# Nanobody mutations against bacterial holo-[acyl-carrier-protein] synthase

A glutamate projects from a helix of bacterial holo-[acyl-carrier-protein] synthase, in a site that also includes neighbouring strands and loops. This enzyme is the target, and the binder is a 122-residue nanobody.

Target sequence: MIIGIGTDLCNIDRITTILGKKESGRFIKRLFSCEEIEASSAFSMTKAAFFAKRFAAKEAFVKALGTGFRHSISFQDISISNDSLGAPKVNISGKAALLLEEKKPPRHTLSIHLSLSDDHPWALAFVVIEACPE

Starting nanobody: QVQLVESGGGLVQAGGSLRLSCAASGRTSGVNYFGWFRQAPGKERDIVAAIETSSGKIYYADSVKGRFTISRDNAKNTVYLQMNSLKPEDTAVYYCNALFINYPTNKVPSSWGQGTQVTVSS

Predicted starting complex, target first:
């Protein structure tokens, strides 16, 4: 059963502006995991879109989880990676993981589904949280 | 495969104290969080407290902060919840939880105890 849905749009040009500032490294480290930052090196010509999609993914996940606990979650609790086929995955830790466990129905396993797209100037993320019986 | 057994529940007067224990057995080395959750009659299951195994970082629900203390004895594979200044609204079945974070992580598996009843009389 679906227990949450979230979507978010992020303007890529705003990320481009942030990346052009002298303090960009501090902003990026606050919003993204070390793994995400390392992965961005493969996208030097499309780095703004890379980060915009992942920012939208984190916002979409928090919306899917619920608004009542939103301000308790750090951006560092949510990390986006890709599998061997390039499909995006949501990795959670900290408060985000605990709030998700609170929301889970008894005797179910949760699955987090993520889709990413961009069409300049917009990056889009769509998250579905699914509970499957064990 | 982790088995969790709670104990220490019971009936107590408001203002009183209880200490819950959760004995963990099986393959505990992969657990990322040990936690306590509770479910009052007719209500959803809520987080109470959790401890991250790698860092020792502790999380509390706002409703119990300052009154409850989670702790862990690694040598005994036991997680504790010291509950002080108990209120009637703390009445619930308390569950021990072990949460696993696997990579890649589209799944979030966990193990639960059977629960222990805590009843706080006014």
């Amino acid at each position: 059963m679906i227990i949450g849905i979230g979507t978010d749009l992020c303007n890529i040009d705003r990320i481009t502006t942030i990346l052009g500032k002298k303090e960009s490294g501090r902003f990026i480290k606050r919003l993204f995991s070390c793994e995400e930052i390392e992965a961005s090196s493969a996208f030097s010509m499309t780095k703004a879109a890379f980060f915009a999609k992942r920012f939208a993914a984190k916002e979409a996940f928090v919306k899917a989880l619920g608004t009542g606990f939103r301000h308790s979650i750090s951006f560092q609790d949510i990390s986006i990676s890709n599998d061997s086929l390039g499909a995006p995955k949501v990795n959670i830790s900290g408060k985000a993981a605990l709030l998700l466990e609170e929301k889970k129905p008894p005797r179910h396993t949760l699955s987090i589904h993520l889709s990413l797209s961009d069409d300049h100037p917009w990056a889009l993320a769509f998250v579905v949280i699914e509970a499957c019986p064990e | 495969q982790v088995q969790l057994v709670e104990s220490g529940g019971g009936l107590v007067q408001a203002g009183g104290s209880l200490r819950l224990s959760c004995a963990a057995s099986g393959r505990t080395s992969g657990v990322n969080y040990f936690g306590w959750f509770r479910q009052a009659p007719g209500k959803e299951r809520d987080i109470v407290a959790a401890i991250e195994t790698s860092s020792g970082k502790i999380y509390y629900a706002d409703s119990v902060k300052g009154r409850f203390t989670i702790s862990r004895d690694n040598a005994k594979n036991t997680v504790y919840l010291q509950m002080n200044s108990l209120k009637p609204e703390d009445t619930a079945v308390y569950y021990c939880n072990a949460l696993f974070i696997n990579y890649p992580t589209n799944k979030v598996p966990s193990s639960w105890g059977q629960g222990t009843q805590v009843t706080v009389s006014s």

Residues are numbered sequentially along each chain, not by an antibody scheme. All structures and binding effects here are computed and would need experiments to confirm them. Each candidate is built on the running best and compared with it, beginning with the starting nanobody.

## Candidate 1: L99F/Y103F

What happens when two CDR3 residues become phenylalanine?

Prediction: The pair is harmful and is dropped. Binder Leu99 lies against target Ala97 and Glu101, and Phe99 additionally reaches Leu98. Binder Tyr103 rests on target Asn91, whereas Phe103 finds no lasting partner. This candidate alone cannot assign blame to either mutation.

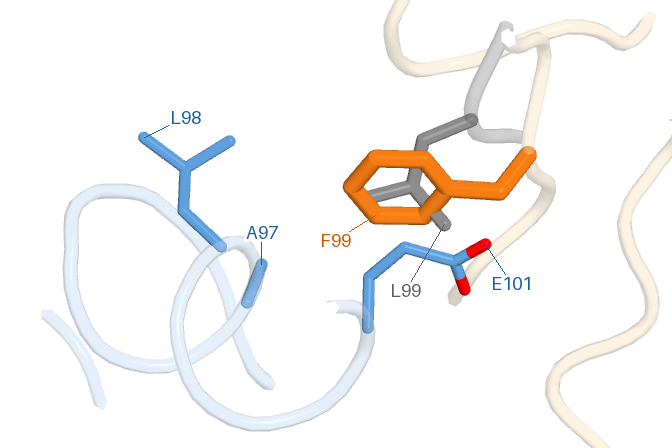
L99F beside target Ala97, Leu98 and Glu101, with the old side chain gray, the new one orange and target residues blue. Only one of the repeated predictions is pictured each time, with dashes for its possible hydrogen bonds; the text counts only contacts that most of the models share.

## Candidate 2: A50Y

What follows from replacing a CDR2 alanine with tyrosine?

Prediction: The modelled interface deteriorates sharply. Binder Ala50 sits against Leu98 on the target helix, and with tyrosine the nanobody cannot be placed reliably. The ring may be too large for the space.

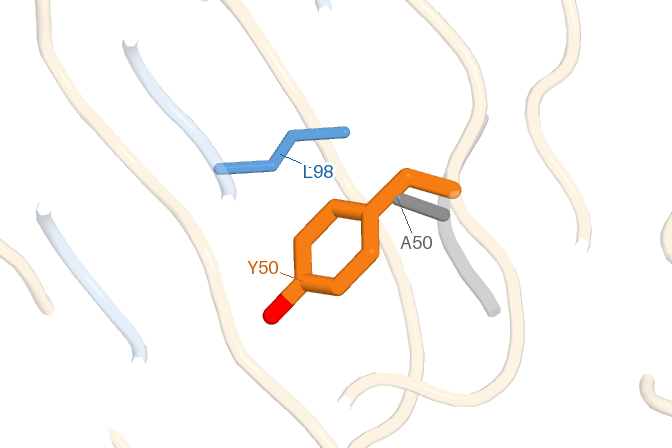
A50Y beside target Leu98.

## Candidate 3: Y33A

How does the design fare with alanine replacing this CDR1 tyrosine?

Prediction: The mutation is severely damaging. Binder Tyr33 covers target Gly94 and Leu98 and hydrogen-bonds to the Gly94 backbone. Alanine has neither ring nor hydroxyl, which plausibly explains why no dependable binding arrangement emerges.

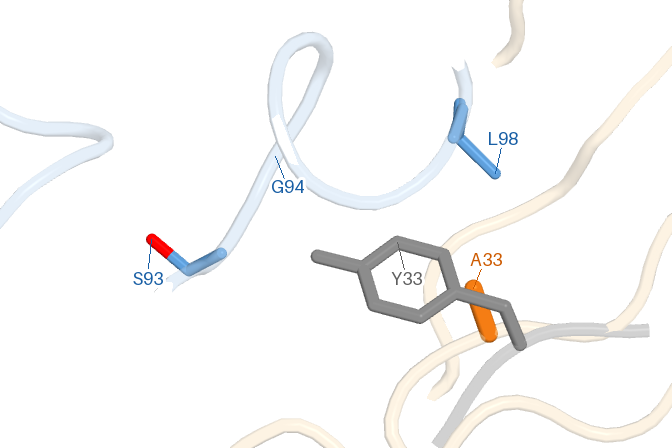
Y33A with target Ser93, Gly94 and Leu98.

## Candidate 4: L99G

What does removing this CDR3 side chain do?

Prediction: It is tolerated, but not adopted. Gly99 gives up the leucine's contacts with target Ala97 and Glu101. Binder Tyr33 trades target Gly94 for Ala97, and binder Asn32 gains a hydrogen bond to the target's Ile92 backbone. These adjustments may offset the loss.

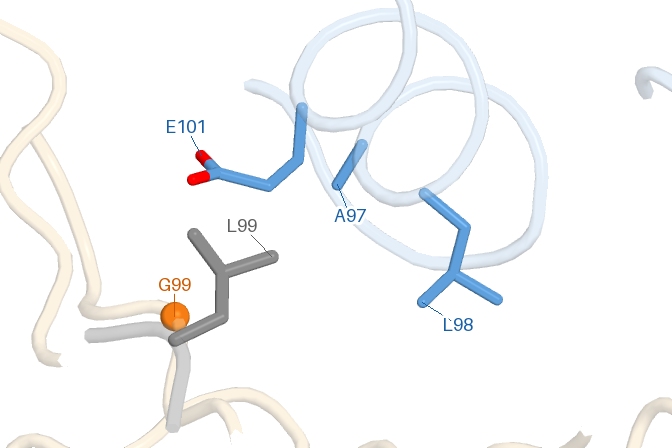
L99G with target Ala97, Leu98 and Glu101.

## Candidate 5: Y59S

How does serine compare with tyrosine at this CDR2 position?

Prediction: Predicted binding is greatly reduced. Binder Tyr59 spreads across target Gly94, Lys95 and Leu98, while the serine variant has no trustworthy placement. Serine retains a hydroxyl, so the missing ring is the likelier cause.

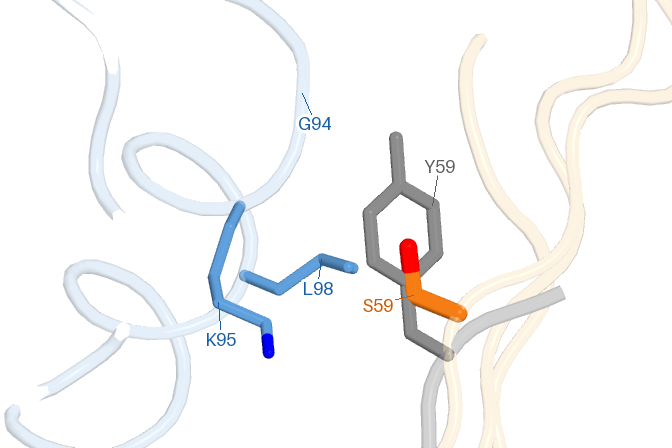
Y59S with target Gly94, Lys95 and Leu98.

## Candidate 6: Y103F

What is the effect of this CDR3 mutation alone?

Prediction: It is advantageous and becomes the running best. Binder Phe103 leaves target Asn91 and only grazes Lys89, so its own contacts do not explain the gain. The benefit may be indirect: binder Asn106 now nestles against target Ile112, and binder Val108 against target Ile92 and Ile112. The comparison also implicates L99F in the first candidate's decline.

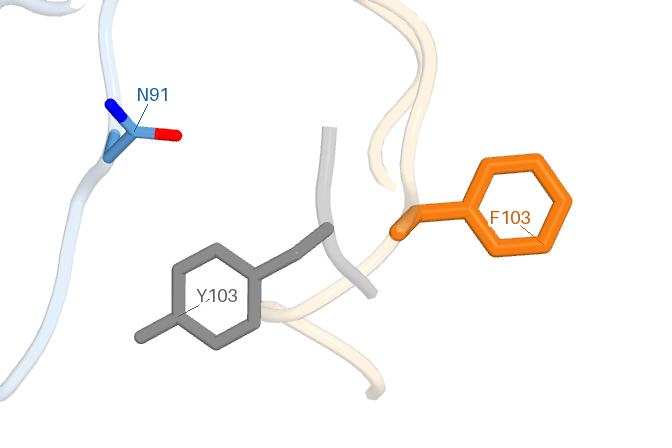
Y103F beside target Asn91.

## Candidate 7: I101H

What happens when histidine replaces this CDR3 isoleucine?

Prediction: Predicted binding is essentially unchanged, and the running best stands. Binder Ile101 touches target Ser93, but histidine makes no persistent contact. Binder Asn102 gains hydrogen bonds to the target backbone at Val90 and Ile92, while binder Asn106 loses one to Ile112. The exchanges appear to balance.

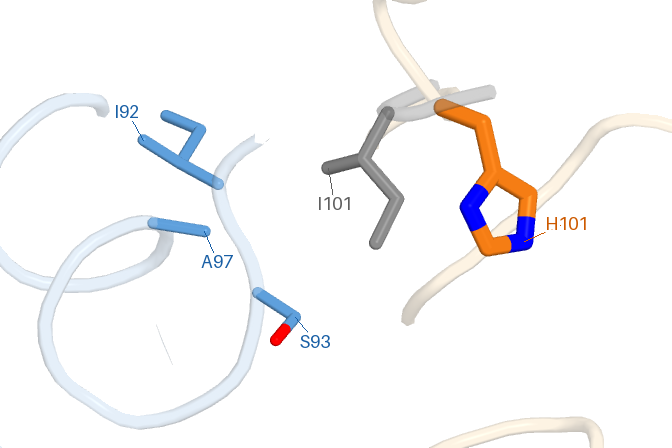
I101H with target Ile92, Ser93 and Ala97.

## Candidate 8: N97Q

What does lengthening this CDR3 amide do?

Prediction: The mutation is very harmful. Binder Asn97 presses against and hydrogen-bonds to target Glu101, the helix glutamate. Glutamine offers the same amide one carbon farther out, yet the complex becomes uncertain. The geometry of this bond probably matters.

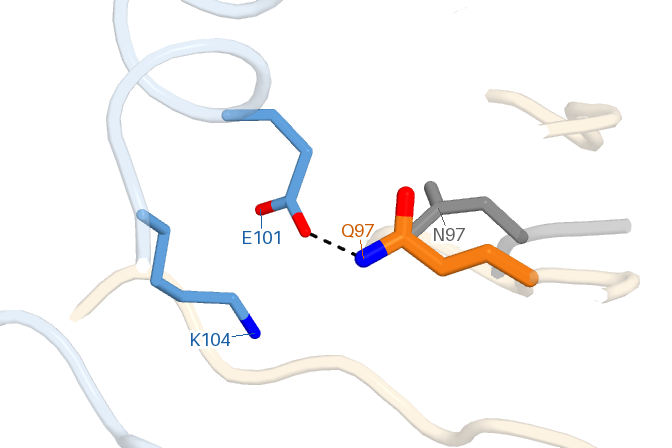
N97Q with target Glu101 and Lys104.

## Candidate 9: A50Y

How does this CDR2 mutation fare with Phe103 present?

Prediction: It is again highly damaging. This time binder Tyr50 is modelled against target Leu98, as alanine is, but gains no further target partner. Crowding remains a reasonable inference, although the contacts do not demonstrate it.

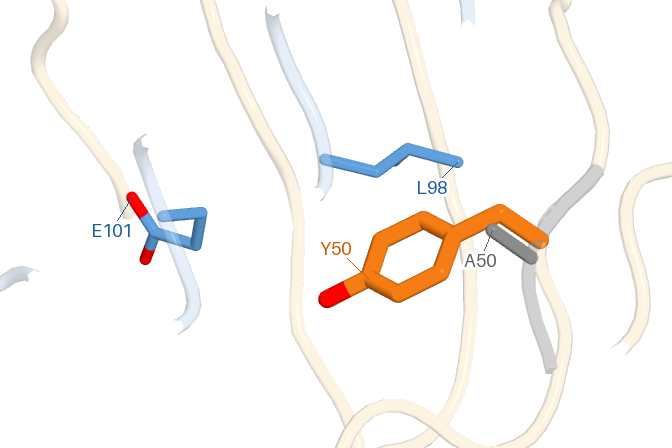
A50Y with target Leu98 and Glu101.

## Candidate 10: Y33I/K57R

What results from combining these CDR1 and CDR2 mutations?

Prediction: The modelled interface deteriorates badly. Binder Ile33 only skims target Ser93, Gly94, Ala97 and Leu98, without tyrosine's backbone hydrogen bond. Binder Lys57 has no stable partner, and Arg57 merely brushes target Asp77. Losing Tyr33 is a plausible cause given Y33A, but the two effects are not separated.

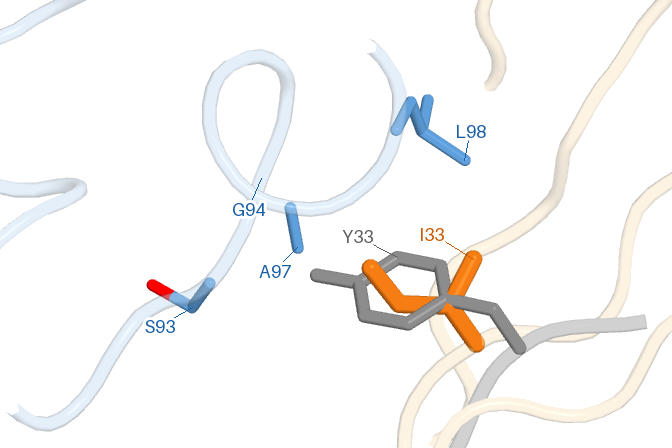
Y33I with target Ser93, Gly94, Ala97 and Leu98.

## Candidate 11: N106Q/P109S

How do these two CDR3 mutations perform together?

Prediction: Predicted binding is improved, making this the running best. Binder Gln106 preserves the main-chain pairing with target Ile112 but gives up asparagine's other contacts with Ile112 and His113. Instead it lies against target Lys89 and Val90 and hydrogen-bonds to the Val90 backbone. Binder Pro109 only grazes target Thr109, and Ser109 likewise stays peripheral, near target Lys104, Thr109 and Glu134. Glutamine's reach or serine's flexibility could help, but neither is tested alone.

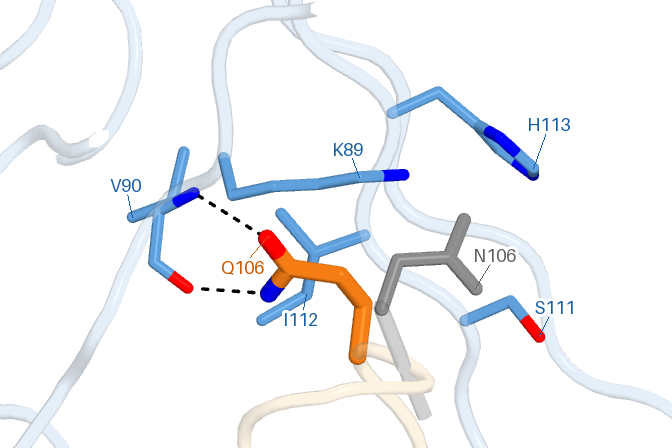
N106Q with target Lys89, Val90, Ser111, Ile112 and His113.

## Candidate 12: N97H

How does histidine compare with this CDR3 asparagine?

Prediction: It is strongly harmful. Binder His97 still touches target Glu101, but the hydrogen bond is gone. Together with N97Q, this suggests that asparagine's short amide fits the carboxylate in a way these larger polar side chains cannot.

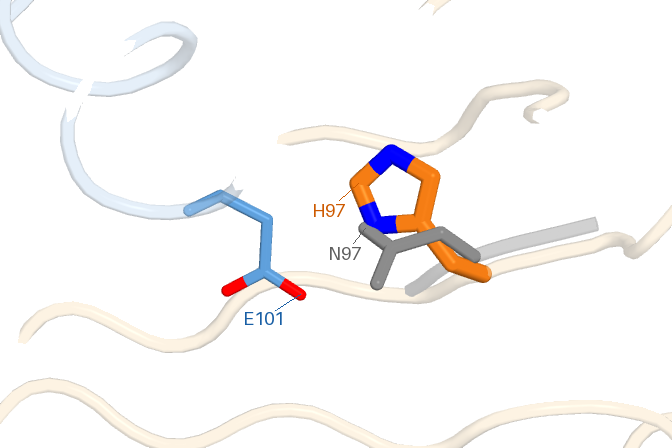
N97H beside target Glu101.

## Candidate 13: F103I

What happens when this CDR3 ring becomes a branched side chain?

Prediction: The modelled interface improves, and this becomes the running best. Binder Phe103 by now rests on target Asn91, and Ile103 does too. The backbone of binder Pro104 gains a hydrogen bond to target Lys89, although binder Gln106 loses some contact with Val90. The compact isoleucine may let the loop settle better against the target strand.

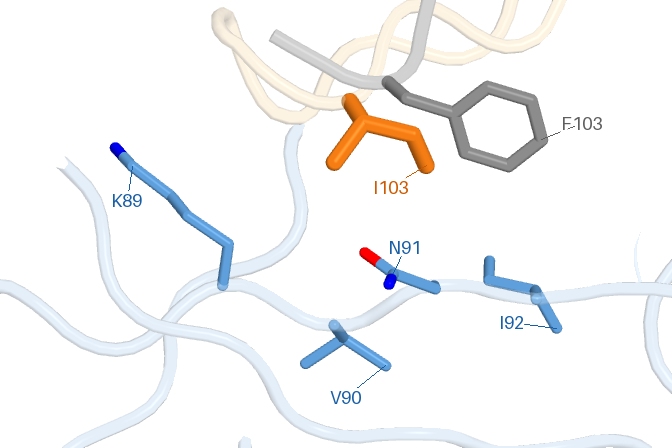
F103I with target Lys89, Val90, Asn91 and Ile92.

## Candidate 14: S110R

What does arginine do near the end of CDR3?

Prediction: The mutation is severely damaging. Binder Ser110 hydrogen-bonds to target Glu101 and Lys104, whereas the arginine variant yields no reliable complex. Although arginine could pair with a glutamate, its bulk and its like charge with Lys104 probably count against it.

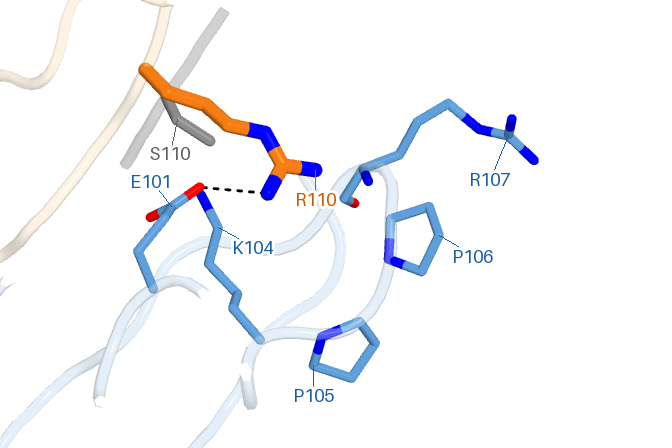
S110R with target Glu101, Lys104, Pro105, Pro106 and Arg107.

## Candidate 15: I103T

How does threonine compare with isoleucine here in CDR3?

Prediction: It is harmless, with no clear gain, so Ile103 stays. Binder Thr103 keeps the contact with target Asn91 and adds a hydrogen bond to it, while the bond from binder Pro104 to target Lys89 disappears. Both side chains branch close to the backbone, so shape may matter more than polarity.

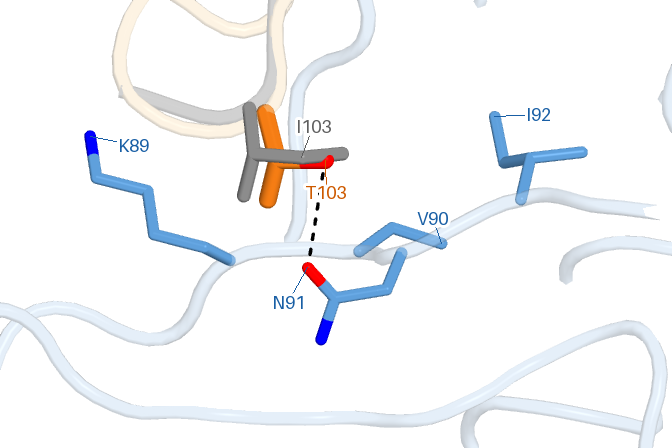
I103T with target Lys89, Val90, Asn91 and Ile92.

## Candidate 16: Y33N

What follows from placing an amide at this CDR1 position?

Prediction: Predicted binding is much reduced. In the running best, binder Tyr33 lies across target Ser93, Ala97 and Leu98 and bonds to the Gly94 backbone. Asn33 makes only glancing contact with Ala97 and Leu98. Like alanine and isoleucine, it seems to lack the necessary reach and breadth.

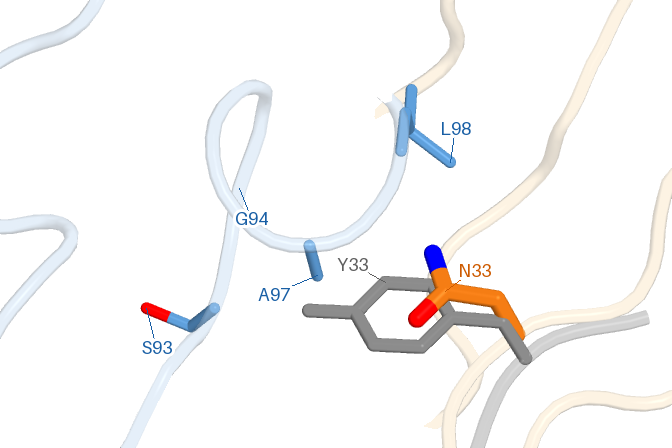
Y33N with target Ser93, Gly94, Ala97 and Leu98.

## Candidate 17: Y59F

What does removing this CDR2 hydroxyl do?

Prediction: It is tolerated, but not carried forward. Binder Phe59 still covers target Gly94 and Leu98, losing only tyrosine's contact with Lys95. Alongside Y59S, this suggests that the ring does most of the work.

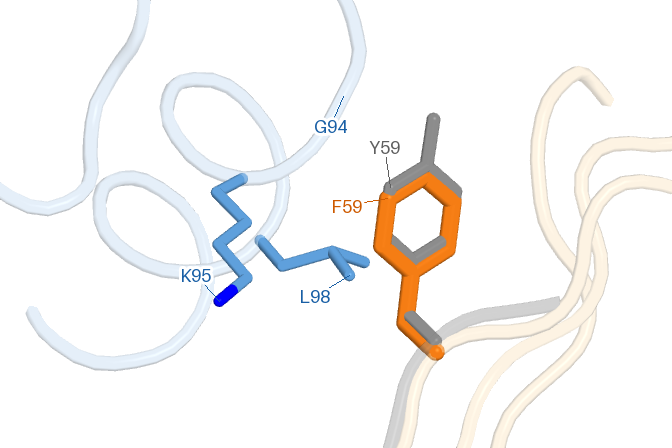
Y59F with target Gly94, Lys95 and Leu98.

## The final design

The overall best is candidate 13, which differs from the start by Y103I/N106Q/P109S. Its predicted binding is greatly improved over the starting nanobody, and its interface is modelled with confidence.

Final nanobody: QVQLVESGGGLVQAGGSLRLSCAASGRTSGVNYFGWFRQAPGKERDIVAAIETSSGKIYYADSVKGRFTISRDNAKNTVYLQMNSLKPEDTAVYYCNALFINIPTQKVSSSWGQGTQVTVSS

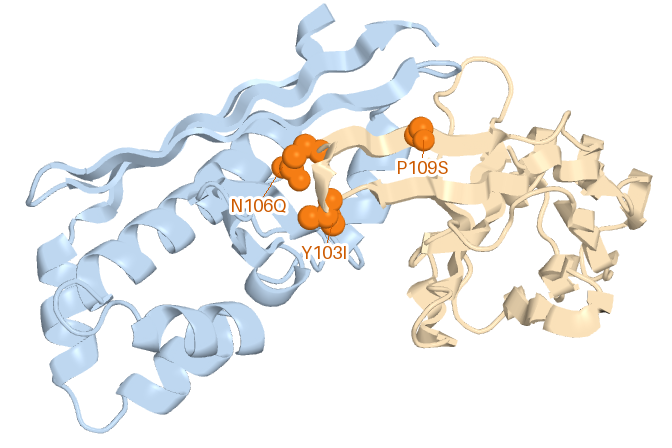
The whole final complex, with the target pale blue, the binder pale orange and side chains that differ from the start as orange spheres.

## What this target wants from a binder

Around target Glu101, the predictions favor short hydrogen-bonding side chains: binder Asn97, and Ser110, which also reaches target Lys104. Binder Phe37 and Trp112 flank the glutamate, though neither is varied here.

Around target Gly94 and Leu98, they favor tyrosine at binder position 33, an aromatic ring at 59 and the small alanine at 50.

Along the target strands, they favor isoleucine or threonine at binder position 103, against Asn91, and Gln106 together with Ser109. Binder Gln106 and Val108 pair through their backbones with target Ile112 and Leu110. Binder positions 99 and 101 appear more forgiving, accepting glycine and histidine respectively.

The predictions argue against removing the rings at binder positions 33 and 59, enlarging 50, 97 or 110, and probably against phenylalanine at 99.